Side-chain changes in a nanobody designed against a PqqD family protein

The target was a PqqD family protein from Ignavibacteriales, possibly one domain of it: MAKKEKPVLNYLELTPVYIVDFIDEGGMVTVLEPKFKKEWLKKLLKPVMKHENLKVRLDEIGSATWRLINGERKVQDIVNELVRIFGEKIDPADLRTTKFLTGLMHHDYITFKELTKERKY

The starting nanobody (VHH), numbered sequentially along the chain, was: QVQLVESGGGSVQAGGSLRLSCAASGSDFIIVFVGWFRQAPGKEREGVAALNANSGSTYYANSVKGRFTVSLDNAKNTVYLQMNSLKPEDTALYYCAAKVVPDNGPPVVKLLDYWGQGTQVTVSA

A model of the two together, with the target as the first chain:
Amino acid sequence: MAKKEKPVLNYLELTPVYIVDFIDEGGMVTVLEPKFKKEWLKKLLKPVMKHENLKVRLDEIGSATWRLINGERKVQDIVNELVRIFGEKIDPADLRTTKFLTGLMHHDYITFKELTKERKY
Amino acid sequence: QVQLVESGGGSVQAGGSLRLSCAASGSDFIIVFVGWFRQAPGKEREGVAALNANSGSTYYANSVKGRFTVSLDNAKNTVYLQMNSLKPEDTALYYCAAKVVPDNGPPVVKLLDYWGQGTQVTVSA
């Protein structure tokens, strides 16, 4: 179940972490998305062989957002920093940042530390 | 770092059940994906079941669907494989494997892959 019991925690108080590989070239980030098909079990077997990834290039704001994810910053901290960097370009900053991070979570590019600790499946 | 240790293997008659456990130990990691694999003598290793720890989605090989169930208790860092209605063709060495990320400090750019040593399951006719 991807969506669990809705936590009491404010989304802005969550701490994102990456759960996929990426390339950072001069501040522009390319996410390496593993292909998830019926071949998924084969990809788990491929610690020995290079497997295919989709390269998903983030734009300037997306790359800056990604680079602010360090396992310590909360979403609120990321929002504040993006406002400092981009000003009006990211307005309304709370909404745009949380929407972007939610998309990253749905693609299994990130998770949130606070949501993982007590999960049972 | 992280160690995966399987347990719960053994011998059972066809139609029986076994529950395998895979305990992950170490400091400050988050499980991202976990899977069970098996290798019978003379055969290639094959995937049996997998679980996406972020979404809770599960995946099963066709040969075990409806008989096996993978589960995860993140608080215990333990993955389970419940095996029901066992058949002689399920006889194999069973491994768990996990992809993890560090839980603290600056994030690592790469997911880390870990494998257990395996636990033997033998199903007699």

All structures and effects on binding described here were predicted by computation rather than measured.

Carrying N52Y in CDR2 and N104D in CDR3, the binder was predicted to bind the target far less readily, and neither change was kept. N52 had hydrogen-bonded to target D108, while N104 had only grazed target K113. The variant could not be placed reliably on the target. A bulky tyrosine may have disrupted the bond to D108, but its effect was not separated from that of the added negative charge.

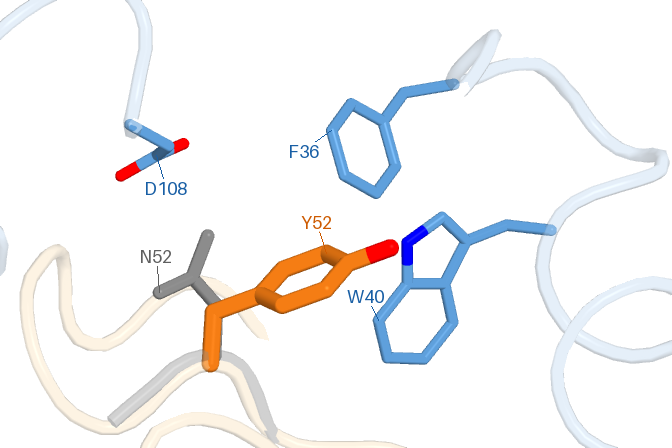
N52Y near target F36, W40 and D108, with the variant laid onto the earlier pose (old side chain gray, new one orange, target residues blue). Only one of the repeated predictions is pictured each time, with dashes for its possible hydrogen bonds; a bond that most other predictions lack is treated as absent in the text.

Relative to the parent sequence, N104R and G105Q in CDR3 were predicted to favor complex formation, and both were carried forward. Two marginal positions now engaged the target. R104 formed a salt bridge with target E72. Q105 packed against target V17, Y18 and N70, hydrogen-bonded to the backbone of Y18 and paired its own backbone with that of N70. These gains apparently outweighed the loss of binder P107's packing against Y18 and N70.

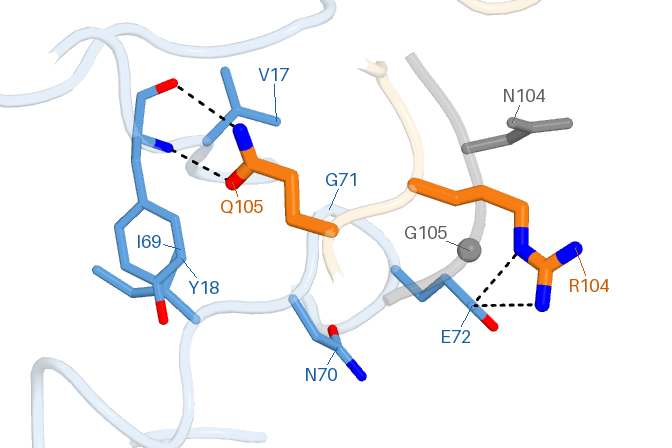
G105Q and N104R beside target V17, Y18, N70 and E72, with the old binder laid onto the new pose.

I31L and F33L in CDR1, together with A53L in CDR2, produced tighter predicted binding and entered the parent sequence. L31 gained a backbone hydrogen bond to target R119, and L33 packed on target W40, whereas F33 had only brushed target F36. L53 kept alanine's backbone bonds to target R119 and Y121 and added packing against R119, whose long aliphatic stem can accommodate a leucine. Framework L72 also settled against these residues, although binder N54, D73 and N74 lost contacts nearby.

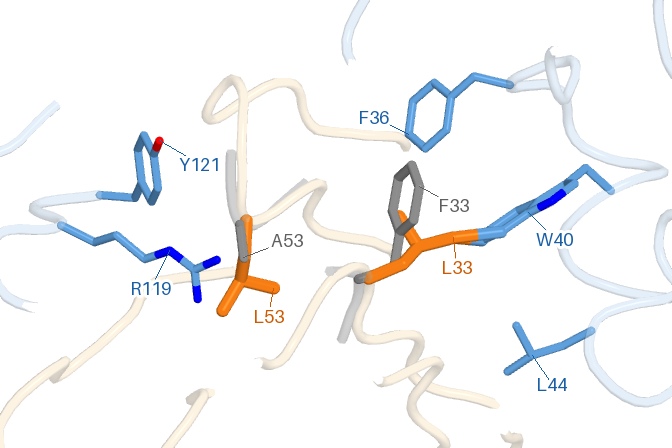
A53L and F33L with target F36, W40, L44, R119 and Y121.

With D103E in CDR3, the binder was expected to bind the target more readily, and the change was retained. Both residues packed against target K113 and made a backbone hydrogen bond to it, so the contacts did not explain the gain. The longer glutamate may have placed its negative charge more comfortably near the lysine.

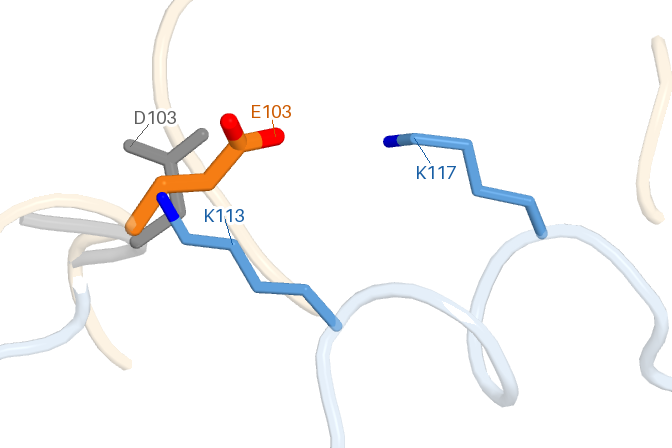
D103E beside target K113 and K117.

Compared with the parent sequence, L31I, L53V and L111E strongly disfavored complex formation in the model and were discarded. The pose shifted, I31 lost the backbone bond to target R119, and the shorter V53 no longer packed on that residue. In CDR3, E111 kept leucine's packing on target I19 and V20 and its backbone bond to target D21, but brought a negative charge close to that aspartate. Both repulsion and lost packing may have contributed.

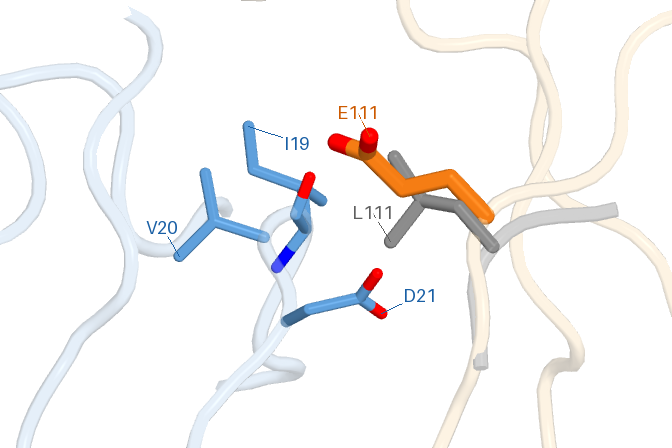
L111E with target I19, V20 and D21.

L33I in CDR1 gave roughly equivalent predicted binding, and leucine stayed in the parent sequence. I33 packed against target W40 and L44, whereas L33 had no persistent contact in this comparison. The added packing brought no clear benefit, suggesting that either aliphatic side chain suited this hydrophobic helix.

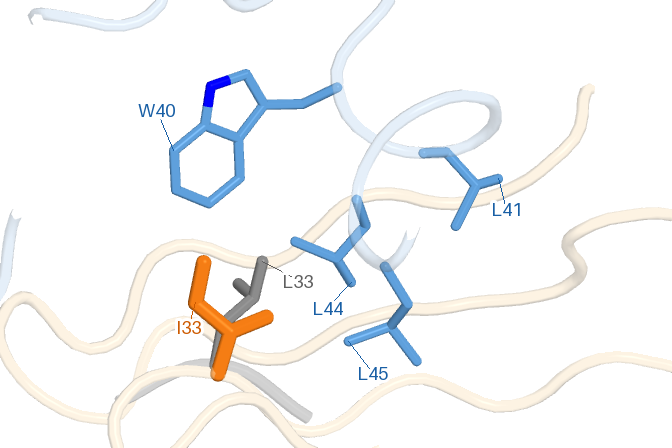
L33I facing target W40, L41, L44 and L45.

Returned to its starting CDR3 by E103D, R104N and Q105G, the binder was predicted to bind less readily, and the reversions were dropped. D103 kept the backbone bond to target K113 but did not pack against it. G105 gave up glutamine's packing and hydrogen bonds around target V17, Y18 and N70. R104 had only grazed target N70 and E72 here, so its earlier salt bridge appeared less dependable than the Q105 contacts.

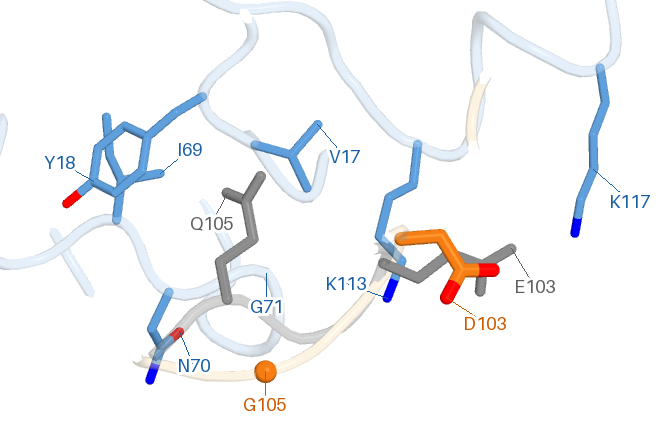
Q105G and E103D with target V17, Y18, N70 and K113.

Relative to the parent sequence, L53A in CDR2 was computed to disfavor complex formation, so leucine was retained. L53 had packed on target R119 and made a backbone bond to target Y121, but alanine scarcely reached either. Binder L31 and L72 also lost their hold on R119, and the contacts regained by N54, D73 and N74 evidently did not compensate. This single change showed that the leucine itself contributed, probably by filling space against R119.

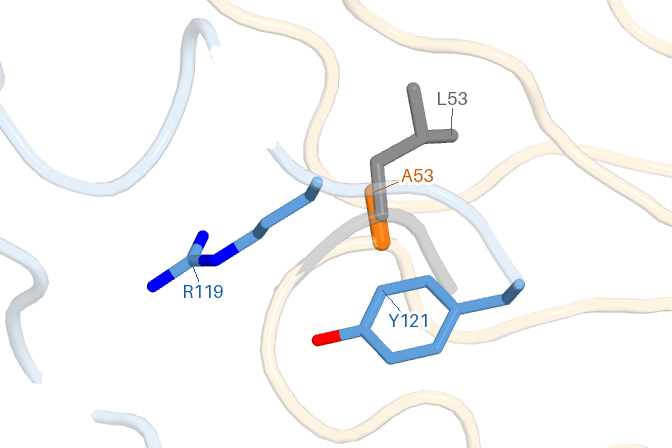
L53A beside target R119 and Y121.

V101T, V108N and V109A in CDR3 together produced tighter predicted binding, and all were carried forward. T101 exchanged valine's packing on target I19 for a hydrogen bond to the backbone of target Y18. A109 still packed on Y18 and added a backbone bond to it, while N108 lost a faint contact with target F22. A hydroxyl and a smaller side chain may have suited the exposed backbone of this strand, although no change was examined alone.

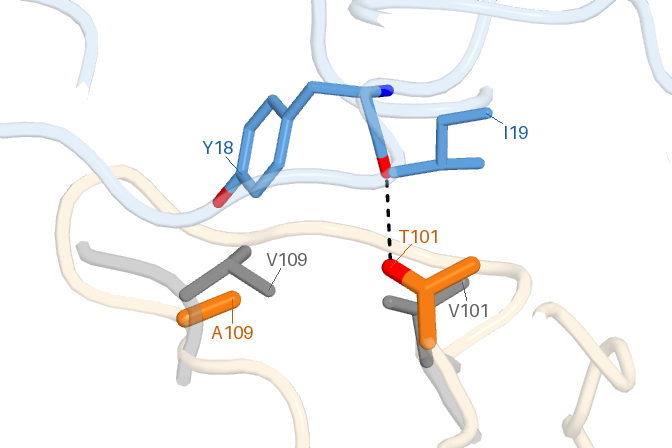
V109A and V101T with target Y18 and I19.

Bearing G35W in CDR1, G56A in CDR2 and A109G in CDR3, the binder was modelled to bind far less readily, and the parent sequence stood. The pose was different, with W35 against target L115 and the G109 backbone paired with that of target Y11. The contacts of A109 with target Y18 were gone, as was the light touch of G56 on target Y121. Added bulk at the former glycines or greater flexibility in CDR3 could have undermined the earlier arrangement.

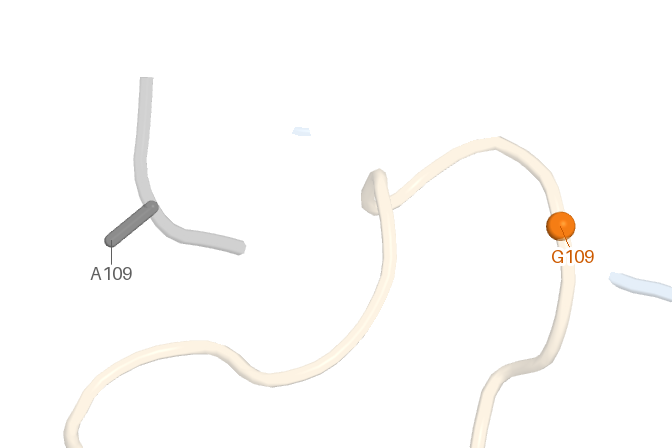
A109G, with the old binder laid onto the new pose and no target residue close enough to be drawn.

Against the parent sequence, L33F in CDR1 with L51N and G56N in CDR2 was predicted to disfavor complex formation strongly, and none was kept. In a shifted pose, F33 packed on target F36 instead of W40. N51 lost leucine's packing on target Y121, N56 made no lasting contact, and binder L53 and N54 lost their backbone bonds to Y121. Placing a polar amide where leucine had covered the aromatic ring was one plausible cause.

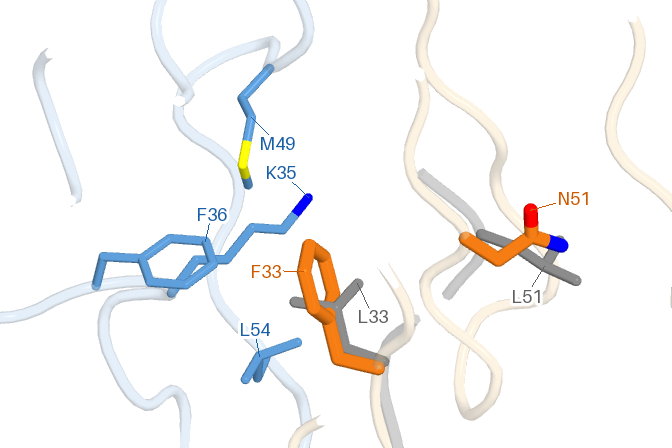
L33F and L51N with target K35, F36, M49 and L54, the old binder laid onto the new pose.

L51N and S55T in CDR2, combined with L111H in CDR3, gave much looser predicted binding and were rejected. No reliable pose emerged. In the parent sequence, L51 had packed on target Y121 and L111 on target I19 and V20, while S55 lay at the fringe of target D108 and Y121. Replacing both leucines with more polar residues may have weakened separate hydrophobic anchors at once.

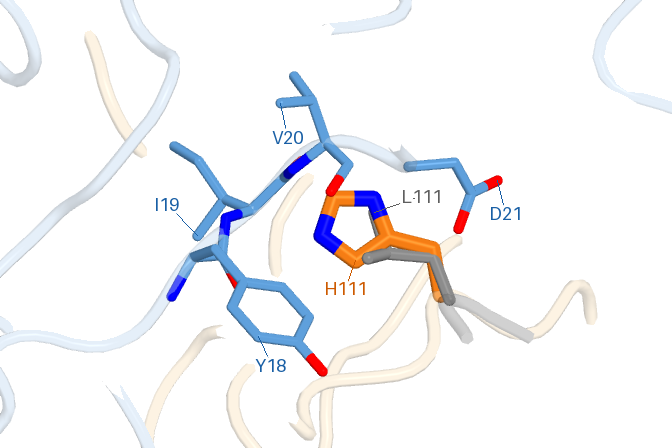
L111H near target Y18, I19, V20 and D21, with the variant laid onto the earlier pose.

With S55E in CDR2 and P107Y in CDR3, the binder was expected to bind much less readily, and the parent sequence was unchanged. S55 had only skimmed target D108 and Y121, and P107 target F22, yet the variant had no dependable pose. Those slight contacts did not account for the result. Glutamate may have been repelled by D108, or losing the rigid proline may have altered the loop.

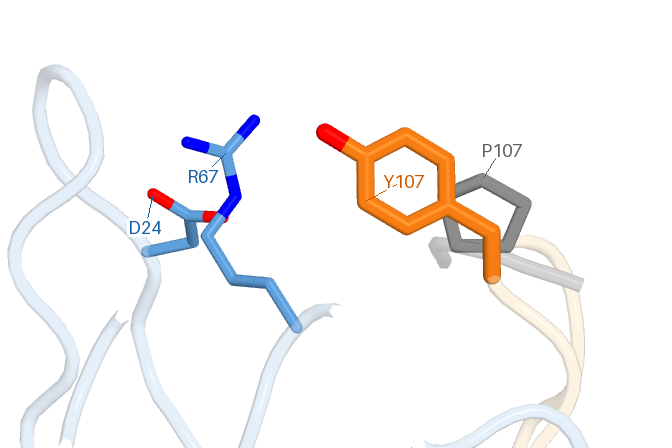
P107Y near target D24 and R67, with the variant laid onto the earlier pose.

Relative to the parent sequence, E103L and Q105G in CDR3 strongly disfavored complex formation in the prediction and were not adopted. The position of the binder became uncertain. The changes removed the acid beside target K113 and the glutamine that had engaged target V17, Y18 and N70. Glycine at 105 had been compatible with a defined complex when position 103 was aspartate, which hinted that the negative charge mattered, although the surrounding sequence also differed.

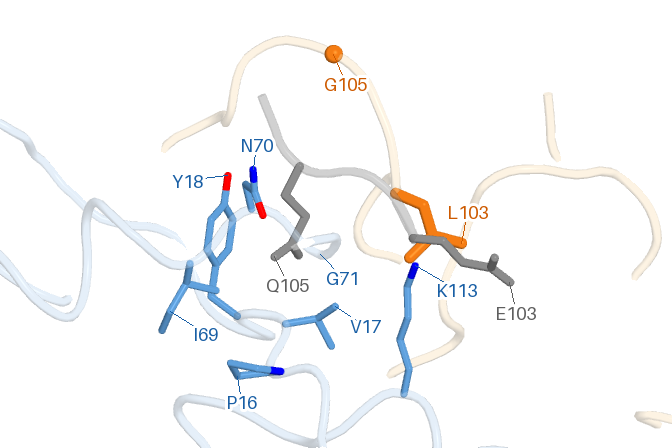
Q105G and E103L near target V17, Y18, N70 and K113, with the variant laid onto the earlier pose.

N54W and G56F in CDR2 produced far looser predicted binding, and both were discarded. N54 had packed on target I19, hydrogen-bonded to target D108 and T111, and made a backbone bond to target Y121, which G56 only brushed. The variant yielded no trustworthy pose. Tryptophan could hardly reproduce the bonding of the small amide, and the aromatic rings probably crowded this part of the interface.

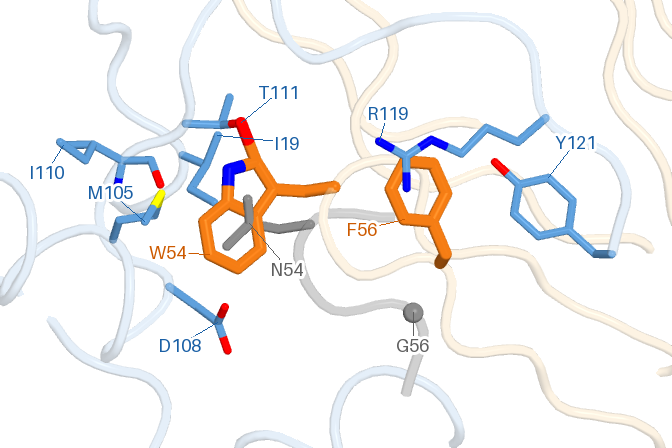
N54W and G56F with target I19, D108, T111, R119 and Y121.

Carrying V32L in CDR1 and Y59M in CDR2, the binder was predicted to bind more readily, and both changes were kept. L32 packed on target I19, as valine had. M59 preserved tyrosine's contact with target K38 and extended it to W40 and L41. The flexible, nonpolar methionine may have fitted this helix better, though the larger leucine could also have contributed.

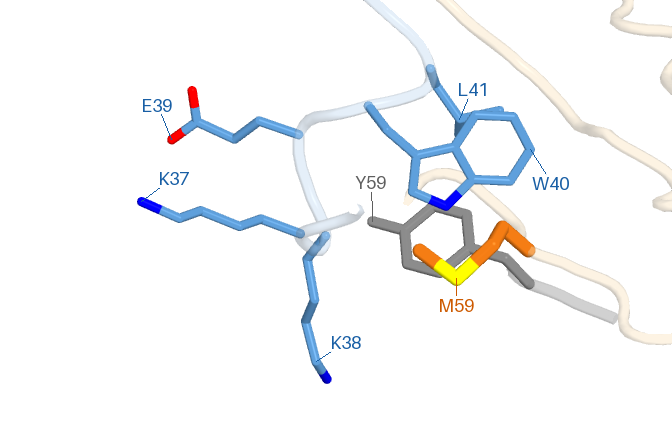
Y59M with target K38, W40 and L41.

The best design thus combined I31L, V32L, F33L, A53L, Y59M, V101T, D103E, N104R, G105Q, V108N and V109A. It was predicted to bind far better than the starting nanobody, with a confidently modelled interface.

Its sequence was: QVQLVESGGGSVQAGGSLRLSCAASGSDFILLLVGWFRQAPGKEREGVAALNLNSGSTMYANSVKGRFTVSLDNAKNTVYLQMNSLKPEDTALYYCAAKVTPERQPPNAKLLDYWGQGTQVTVSA

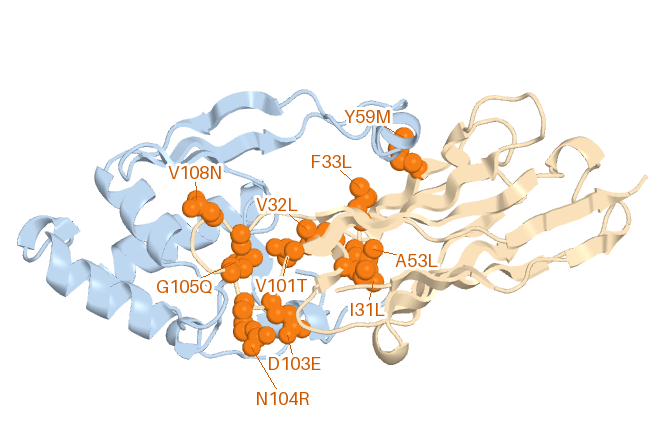
The final complex, with the target in pale blue, the binder in pale orange and side chains that differ from the start as orange spheres.

Overall, the predictions favored a binder that met the target's Y18 backbone with hydrogen bonds, supplied by T101, Q105 and the backbone of a small residue at 109, and that covered target I19 and V20 with L32 and L111. Target W40, L41, L44 and L45 were best matched by nonpolar side chains: leucine or isoleucine at binder position 33, M59, and framework F37 and W115. Near the target's C terminus, L51, L53 and L72 packed against R119 and Y121, while the compact, polar N54 bonded to target D108. Only the preferences for leucine over alanine at 53 and for glutamate over aspartate at 103, beside target K113, were established by single changes.

The predictions argued against shrinking L53 or Q105, making L51 or L111 polar, removing the acid at 103, placing acids near target D21 or D108, and introducing large aromatic residues at binder positions 35, 52, 54, 56 or 107. Apart from the L53 result, these cautions came from combined changes and remain inferences.